The target is a DUF3253 domain-containing protein from Hyphomicrobiales, possibly a single domain of it.

Target sequence: MVDADTIRTAIRTVADEGGIGKSLCPSEVARALAGKDEKAWRLLMKPIRAVAVRMAEEGEIRLTRKGKPVDPRAFKGIYRITLGPDQC

Starting nanobody, numbered sequentially along the chain: QVQLVESGGGLVQAGGSLRLSCAASGSIFIPDLMGWYRQAPGKQREVVATSNKDGIAIYADSVKGRFTISRDNDKNTVDLQMNNLKPEDTADYYCRALLISGSGTLSYYWGQGTQVTVSS

Predicted structure:
Amino acid sequence: MVDADTIRTAIRTVADEGGIGKSLCPSEVARALAGKDEKAWRLLMKPIRAVAVRMAEEGEIRLTRKGKPVDPRAFKGIYRITLGPDQC
Amino acid sequence: QVQLVESGGGLVQAGGSLRLSCAASGSIFIPDLMGWYRQAPGKQREVVATSNKDGIAIYADSVKGRFTISRDNDKNTVDLQMNNLKPEDTADYYCRALLISGSGTLSYYWGQGTQVTVSS
């Protein structure tokens, strides 16, 4: 299992590369860890979600669905990750 | 039967450079992820940098701009170029490899570590 510290670092790295205010798909984090083979990176989607939820609960990132914030503990389905708020 | 062998550690003055190297032997399987982790005395082991098999790198915030990870899939090696070293970089450095089988089984391998000491 990829440890939480490695996943947290990957989320920050990929999000920083996208720039402030940009959202990213969790599969981009999975590819940064496991490469472009879907059979490999798909296995990381569940642990990535768990770490992303924890980071959002701590205020480090925001999770959105269809551009709107979600409750990190109570959402289902497709989501995106952003660094910080939409405004300063 | 994958074995990871690190080399390149040692003593260096602050501001100096070192290059760590890690070779994975015993398999023709290319690891999905290779990386470097470190553990200073009394601290938890932490990620320093990783590189997936496509060459995409991830860095800890504390080493960005100073460390560069590179990988050679033909030799199954991963290197860490460490520039502008600081005393806080002092730690045991460990190579790690993650292999994901065709069946989805995750296998993790650790090296025995190499010591890096940065004197002020």

Nothing here is measured experimentally: all structures and effects on binding are computational predictions.

Against the starting design, D32A in CDR1 likely ties on binding. The aspartate only grazes target L33, A34 and A40, while alanine rests against A34, and binder I100 picks up target L43. The acidic group appears to contribute little, so the starting design remains the current lead.

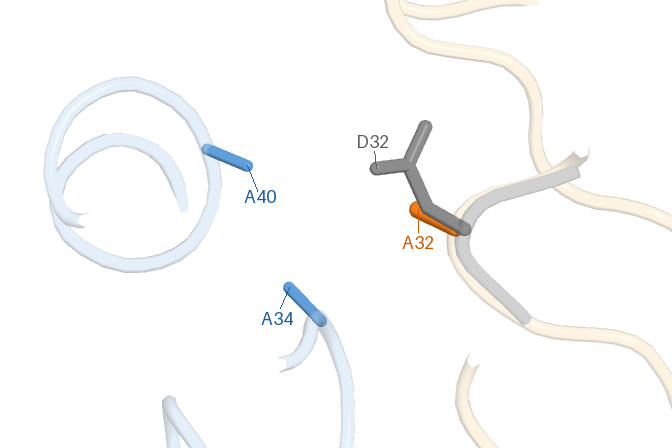
D32A beside target A34 and A40, with the old side chain gray, the new one orange and target residues blue. Here and below, any dashes link polar atoms that lie close in one sampled model; the text goes by what most predictions agree on, which may be fewer bonds.

Engineered into the current lead, D32E is predicted to preserve binding. The longer glutamate lies against target A34 and A40, and binder I100 and L106 both reach target L43. This extra packing brings no evident advantage, and the replacement is set aside.

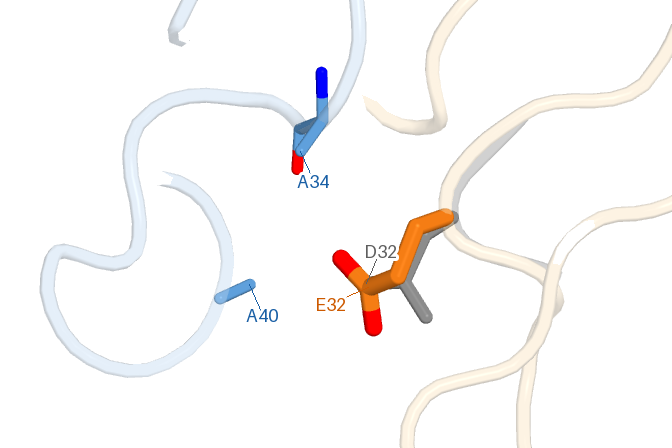
D32E with target A34 and A40.

The CDR2 mutant I56T is probably indistinguishable from the current lead in affinity. Threonine leans on target A32 as isoleucine does, although binder I58 loses touch with that residue. A large hydrophobic side chain seems unnecessary at position 56, and the lead is unchanged.

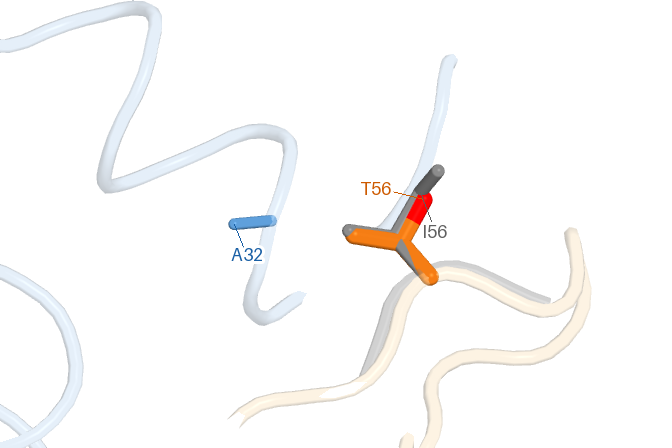
I56T with target A32.

Compared with the current lead, I56R is predicted to bind better. Arginine keeps the contact with target A32 and adds a salt bridge to target E17. Elsewhere, binder Y37 gains a hydrogen bond to target D3, and binder I58 comes away from A32. Arginine plausibly suits this site because its hydrocarbon stem can pack while its charged tip reaches the acid. This mutant becomes the current lead.

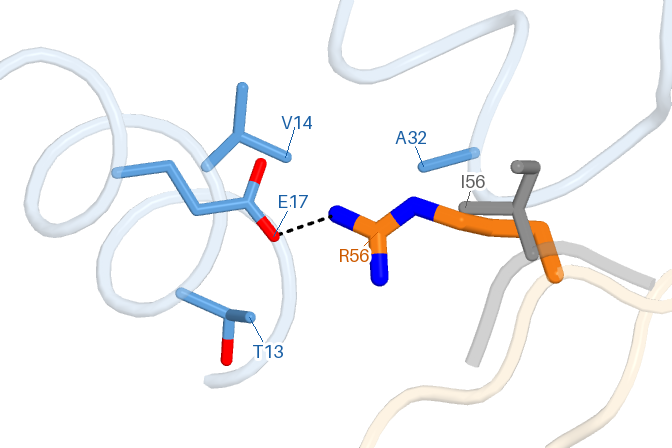
I56R with target T13, V14, E17 and A32.

Swapping in R96Y, in CDR3, is expected to leave a weaker binder. Arginine forms a salt bridge with target D3, whereas tyrosine merely brushes target T6. Binder V47 and Y108 lose hydrogen bonds to target D5 and M1, and binder D61 loses a salt bridge to target R12, despite new packing by binder I58 and I100. Such scattered changes suggest that the rigid ring unsettles the wider interface. R96 stays.

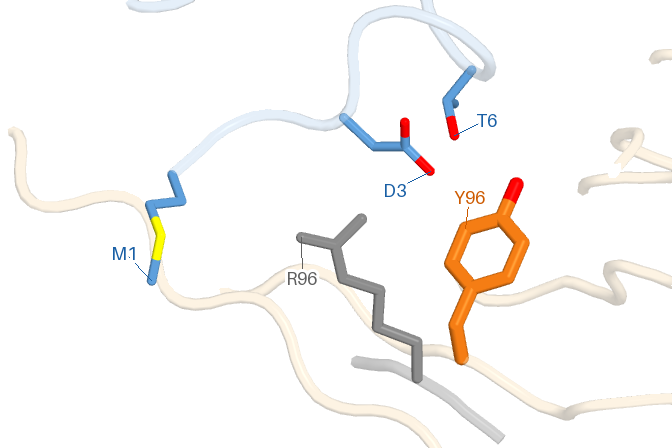
R96Y with target M1, D3 and T6.

Against the current lead, L98A in CDR3 likely loses on binding. Leucine only skims target V2, and alanine has no stable contact. Binder N52, I100 and Y108 lose packing against target G35, A40 and M1, respectively, and gains elsewhere, including a salt bridge from binder K64 to target D16, do not make up for it. Leucine may support the shape of the binding loops, and it is retained.

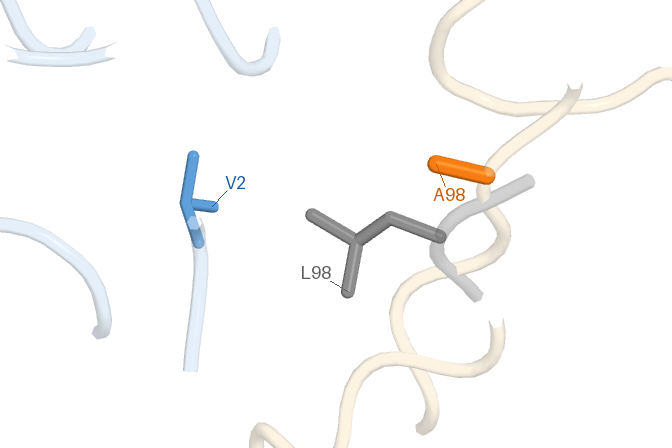
L98A with target V2.

Introduced into CDR2, Y59L is predicted to leave binding about the same. Both side chains sit at the fringe of target T9 and T13. The hydrogen bond from binder Y37 to target D3 disappears without apparent cost, and the current lead stands.

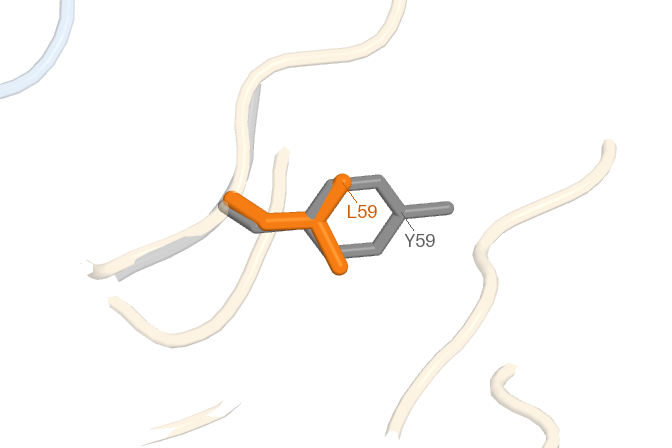
Y59L, with no target residue near enough to be drawn.

Y59D, too, probably binds about as tightly as the current lead. Aspartate is just as peripheral to target T9 and T13; binder Y37 again lets go of D3, while binder I58 regains target A32. Aromatic, aliphatic and acidic side chains all serve, as one would expect of a position with so little contact. Tyrosine is kept.

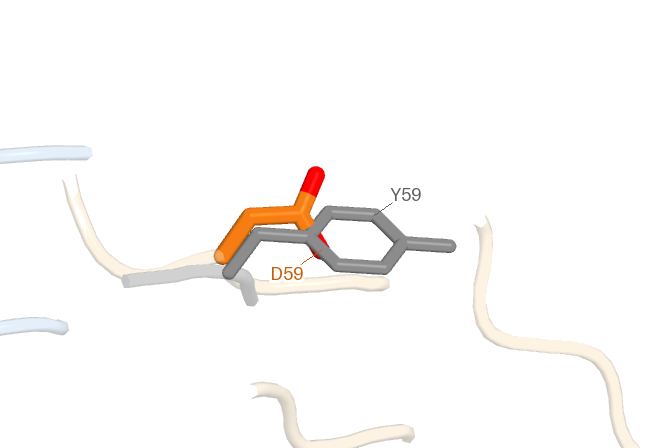
Y59D, with no target residue within drawing range.

Relative to the current lead, I58F in CDR2 is predicted to be far worse. Isoleucine sits against the helical target residues T9, A10 and T13, and phenylalanine extends this footprint to target A32 and L33. However, binder V47 loses its backbone hydrogen bond to target D5 and its packing on T9, and binder N52 loses its bond to the backbone of target R31. The ring may be too bulky, gaining contacts by displacing other parts of the binder. I58 stays.

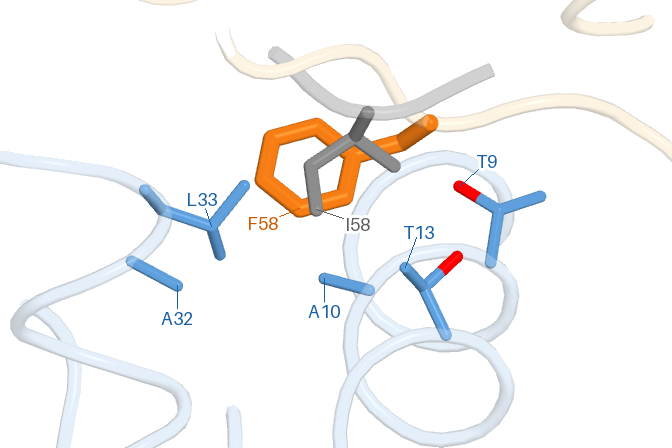
I58F with target T9, A10, T13, A32 and L33.

Swapping in R96K should give an equally good binder, by prediction. Lysine reproduces the salt bridge to target D3, so one flexible, positive side chain can apparently stand in for another. The current lead keeps arginine.

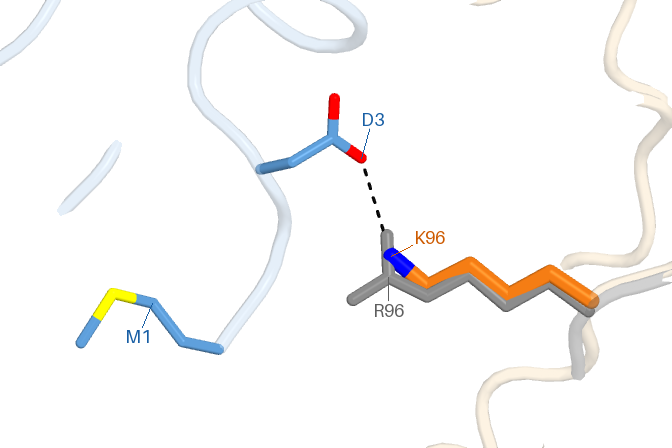
R96K with target M1 and D3.

Against the current lead, D32N likely wins on binding. Where aspartate makes only glancing contact, asparagine packs against target A34 and forms a hydrogen bond to its backbone. Its amide can donate to a backbone carbonyl, which a carboxylate cannot. Alanine and glutamate also touch A34 without a predicted benefit, so the hydrogen bond is the likeliest explanation. The current lead now carries D32N/I56R.

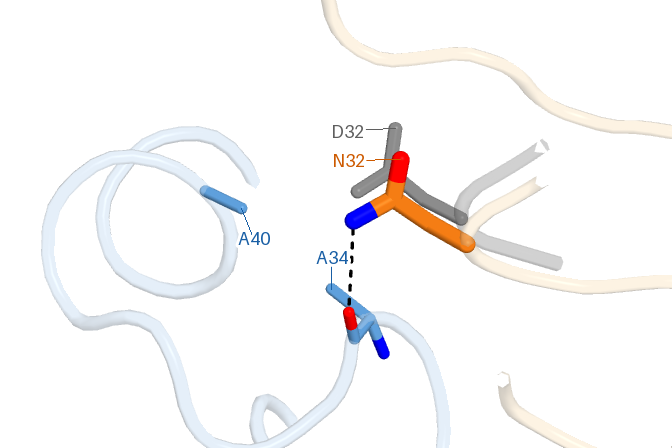
D32N with target A34 and A40.

Engineered into CDR2, N52D is predicted to loosen binding greatly. Asparagine forms hydrogen bonds to the backbone of target R31 and A32 and nestles against target A32, L33 and G35. The mutant cannot be placed reliably on the target, so its contacts are unknown. Presumably aspartate removes a needed donor and sets a negative charge against backbone carbonyls. N52 is retained.

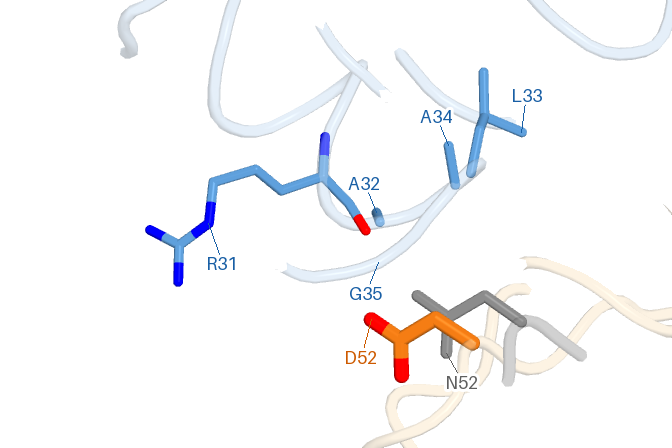
N52D with target R31, A32, L33, A34 and G35.

R56E is probably far looser in its binding than the current lead. The salt bridge to target E17 is gone, glutamate scarcely reaches target R31 and A32, and binder Y108 loses its hydrogen bond to target M1. Repulsion from E17 would fit the whole series: positive is favored, neutral is tolerated and negative is penalized. R56 stays.

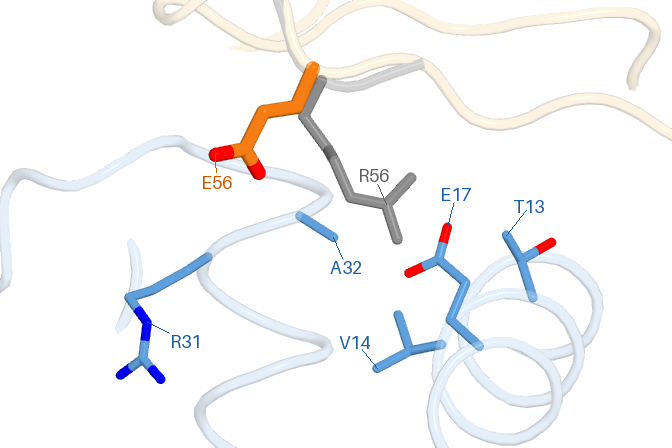
R56E with target T13, V14, E17, R31 and A32.

Compared with the current lead, Y108D in CDR3 has equivalent predicted binding. Tyrosine lies against target M1 and V2 and forms hydrogen bonds to their backbone, whereas aspartate hardly meets M1. The contacts do not explain the tie, though a chain terminus may be too mobile to offer much grip. The lead is unchanged.

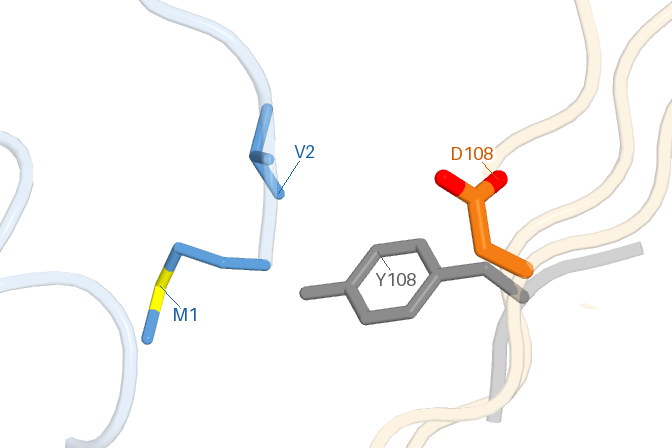
Y108D with target M1 and V2.

Swapping in L33K, in CDR1, is expected to leave a much weaker binder. The binder's leucine packs against the target's own L33, and with lysine no trustworthy arrangement of the complex emerges. The likely cause is the cost of burying a charge in a hydrophobic contact. Leucine is kept.

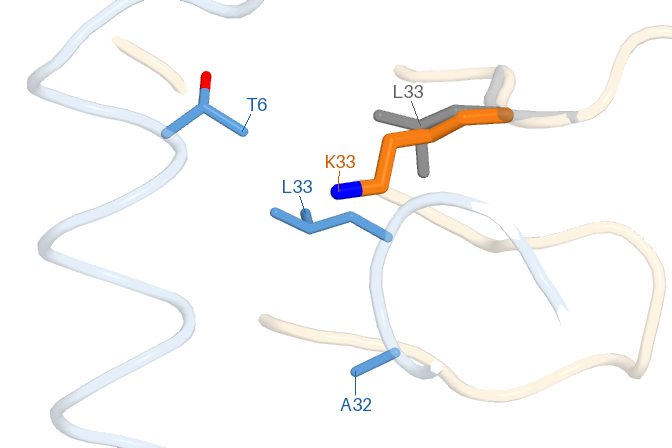
L33K laid onto the earlier design's pose, with target T6, A32 and L33.

Against the current lead, R96M likely ties on binding. Methionine gives up the salt bridge to target D3 and makes no lasting target contact. That bridge therefore seems dispensable, and the predicted loss with tyrosine more probably reflects its bulk or rigidity than the missing charge. The replacement is not carried forward.

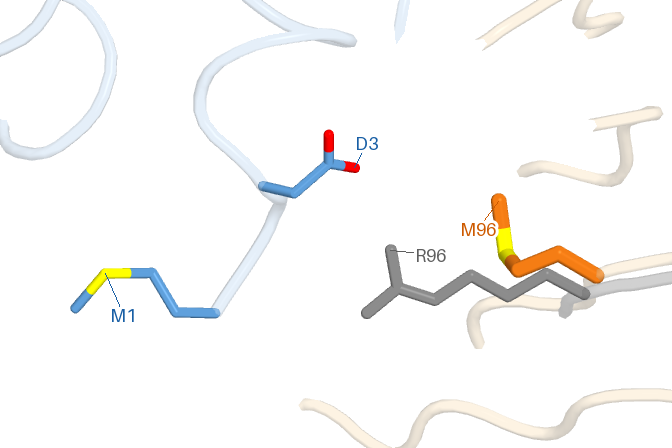
R96M with target M1 and D3.

The best design overall is D32N/I56R. It is predicted to bind far better than the starting nanobody, with moderate confidence in the modelled interface.

Final sequence: QVQLVESGGGLVQAGGSLRLSCAASGSIFIPNLMGWYRQAPGKQREVVATSNKDGRAIYADSVKGRFTISRDNDKNTVDLQMNNLKPEDTADYYCRALLISGSGTLSYYWGQGTQVTVSS

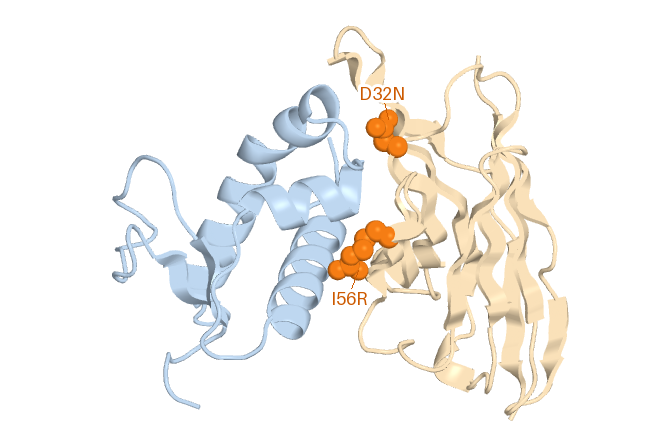
The whole final complex, with the target pale blue, the binder pale orange and the side chains that differ from the start as orange spheres.

The predictions favor a binder that grips the target's stretch from R31 to G35 and the helical face bearing T9, A10, T13 and E17. At binder positions 32 and 52 they favor asparagine, whose neutral amide can bond to the target's backbone. Position 56 does best with a long, positive side chain that reaches target E17. Leucine at 33 and isoleucine at 58 supply the hydrophobic packing, and leucine at 98 is worth keeping despite its slight direct contact.

There is more freedom at binder positions 59 and 108, and at 96, where the flexible arginine, lysine and methionine fare alike. The predictions argue against acids at 52 or 56, lysine at 33, aromatic rings at 58 or 96, and trimming 98 to alanine.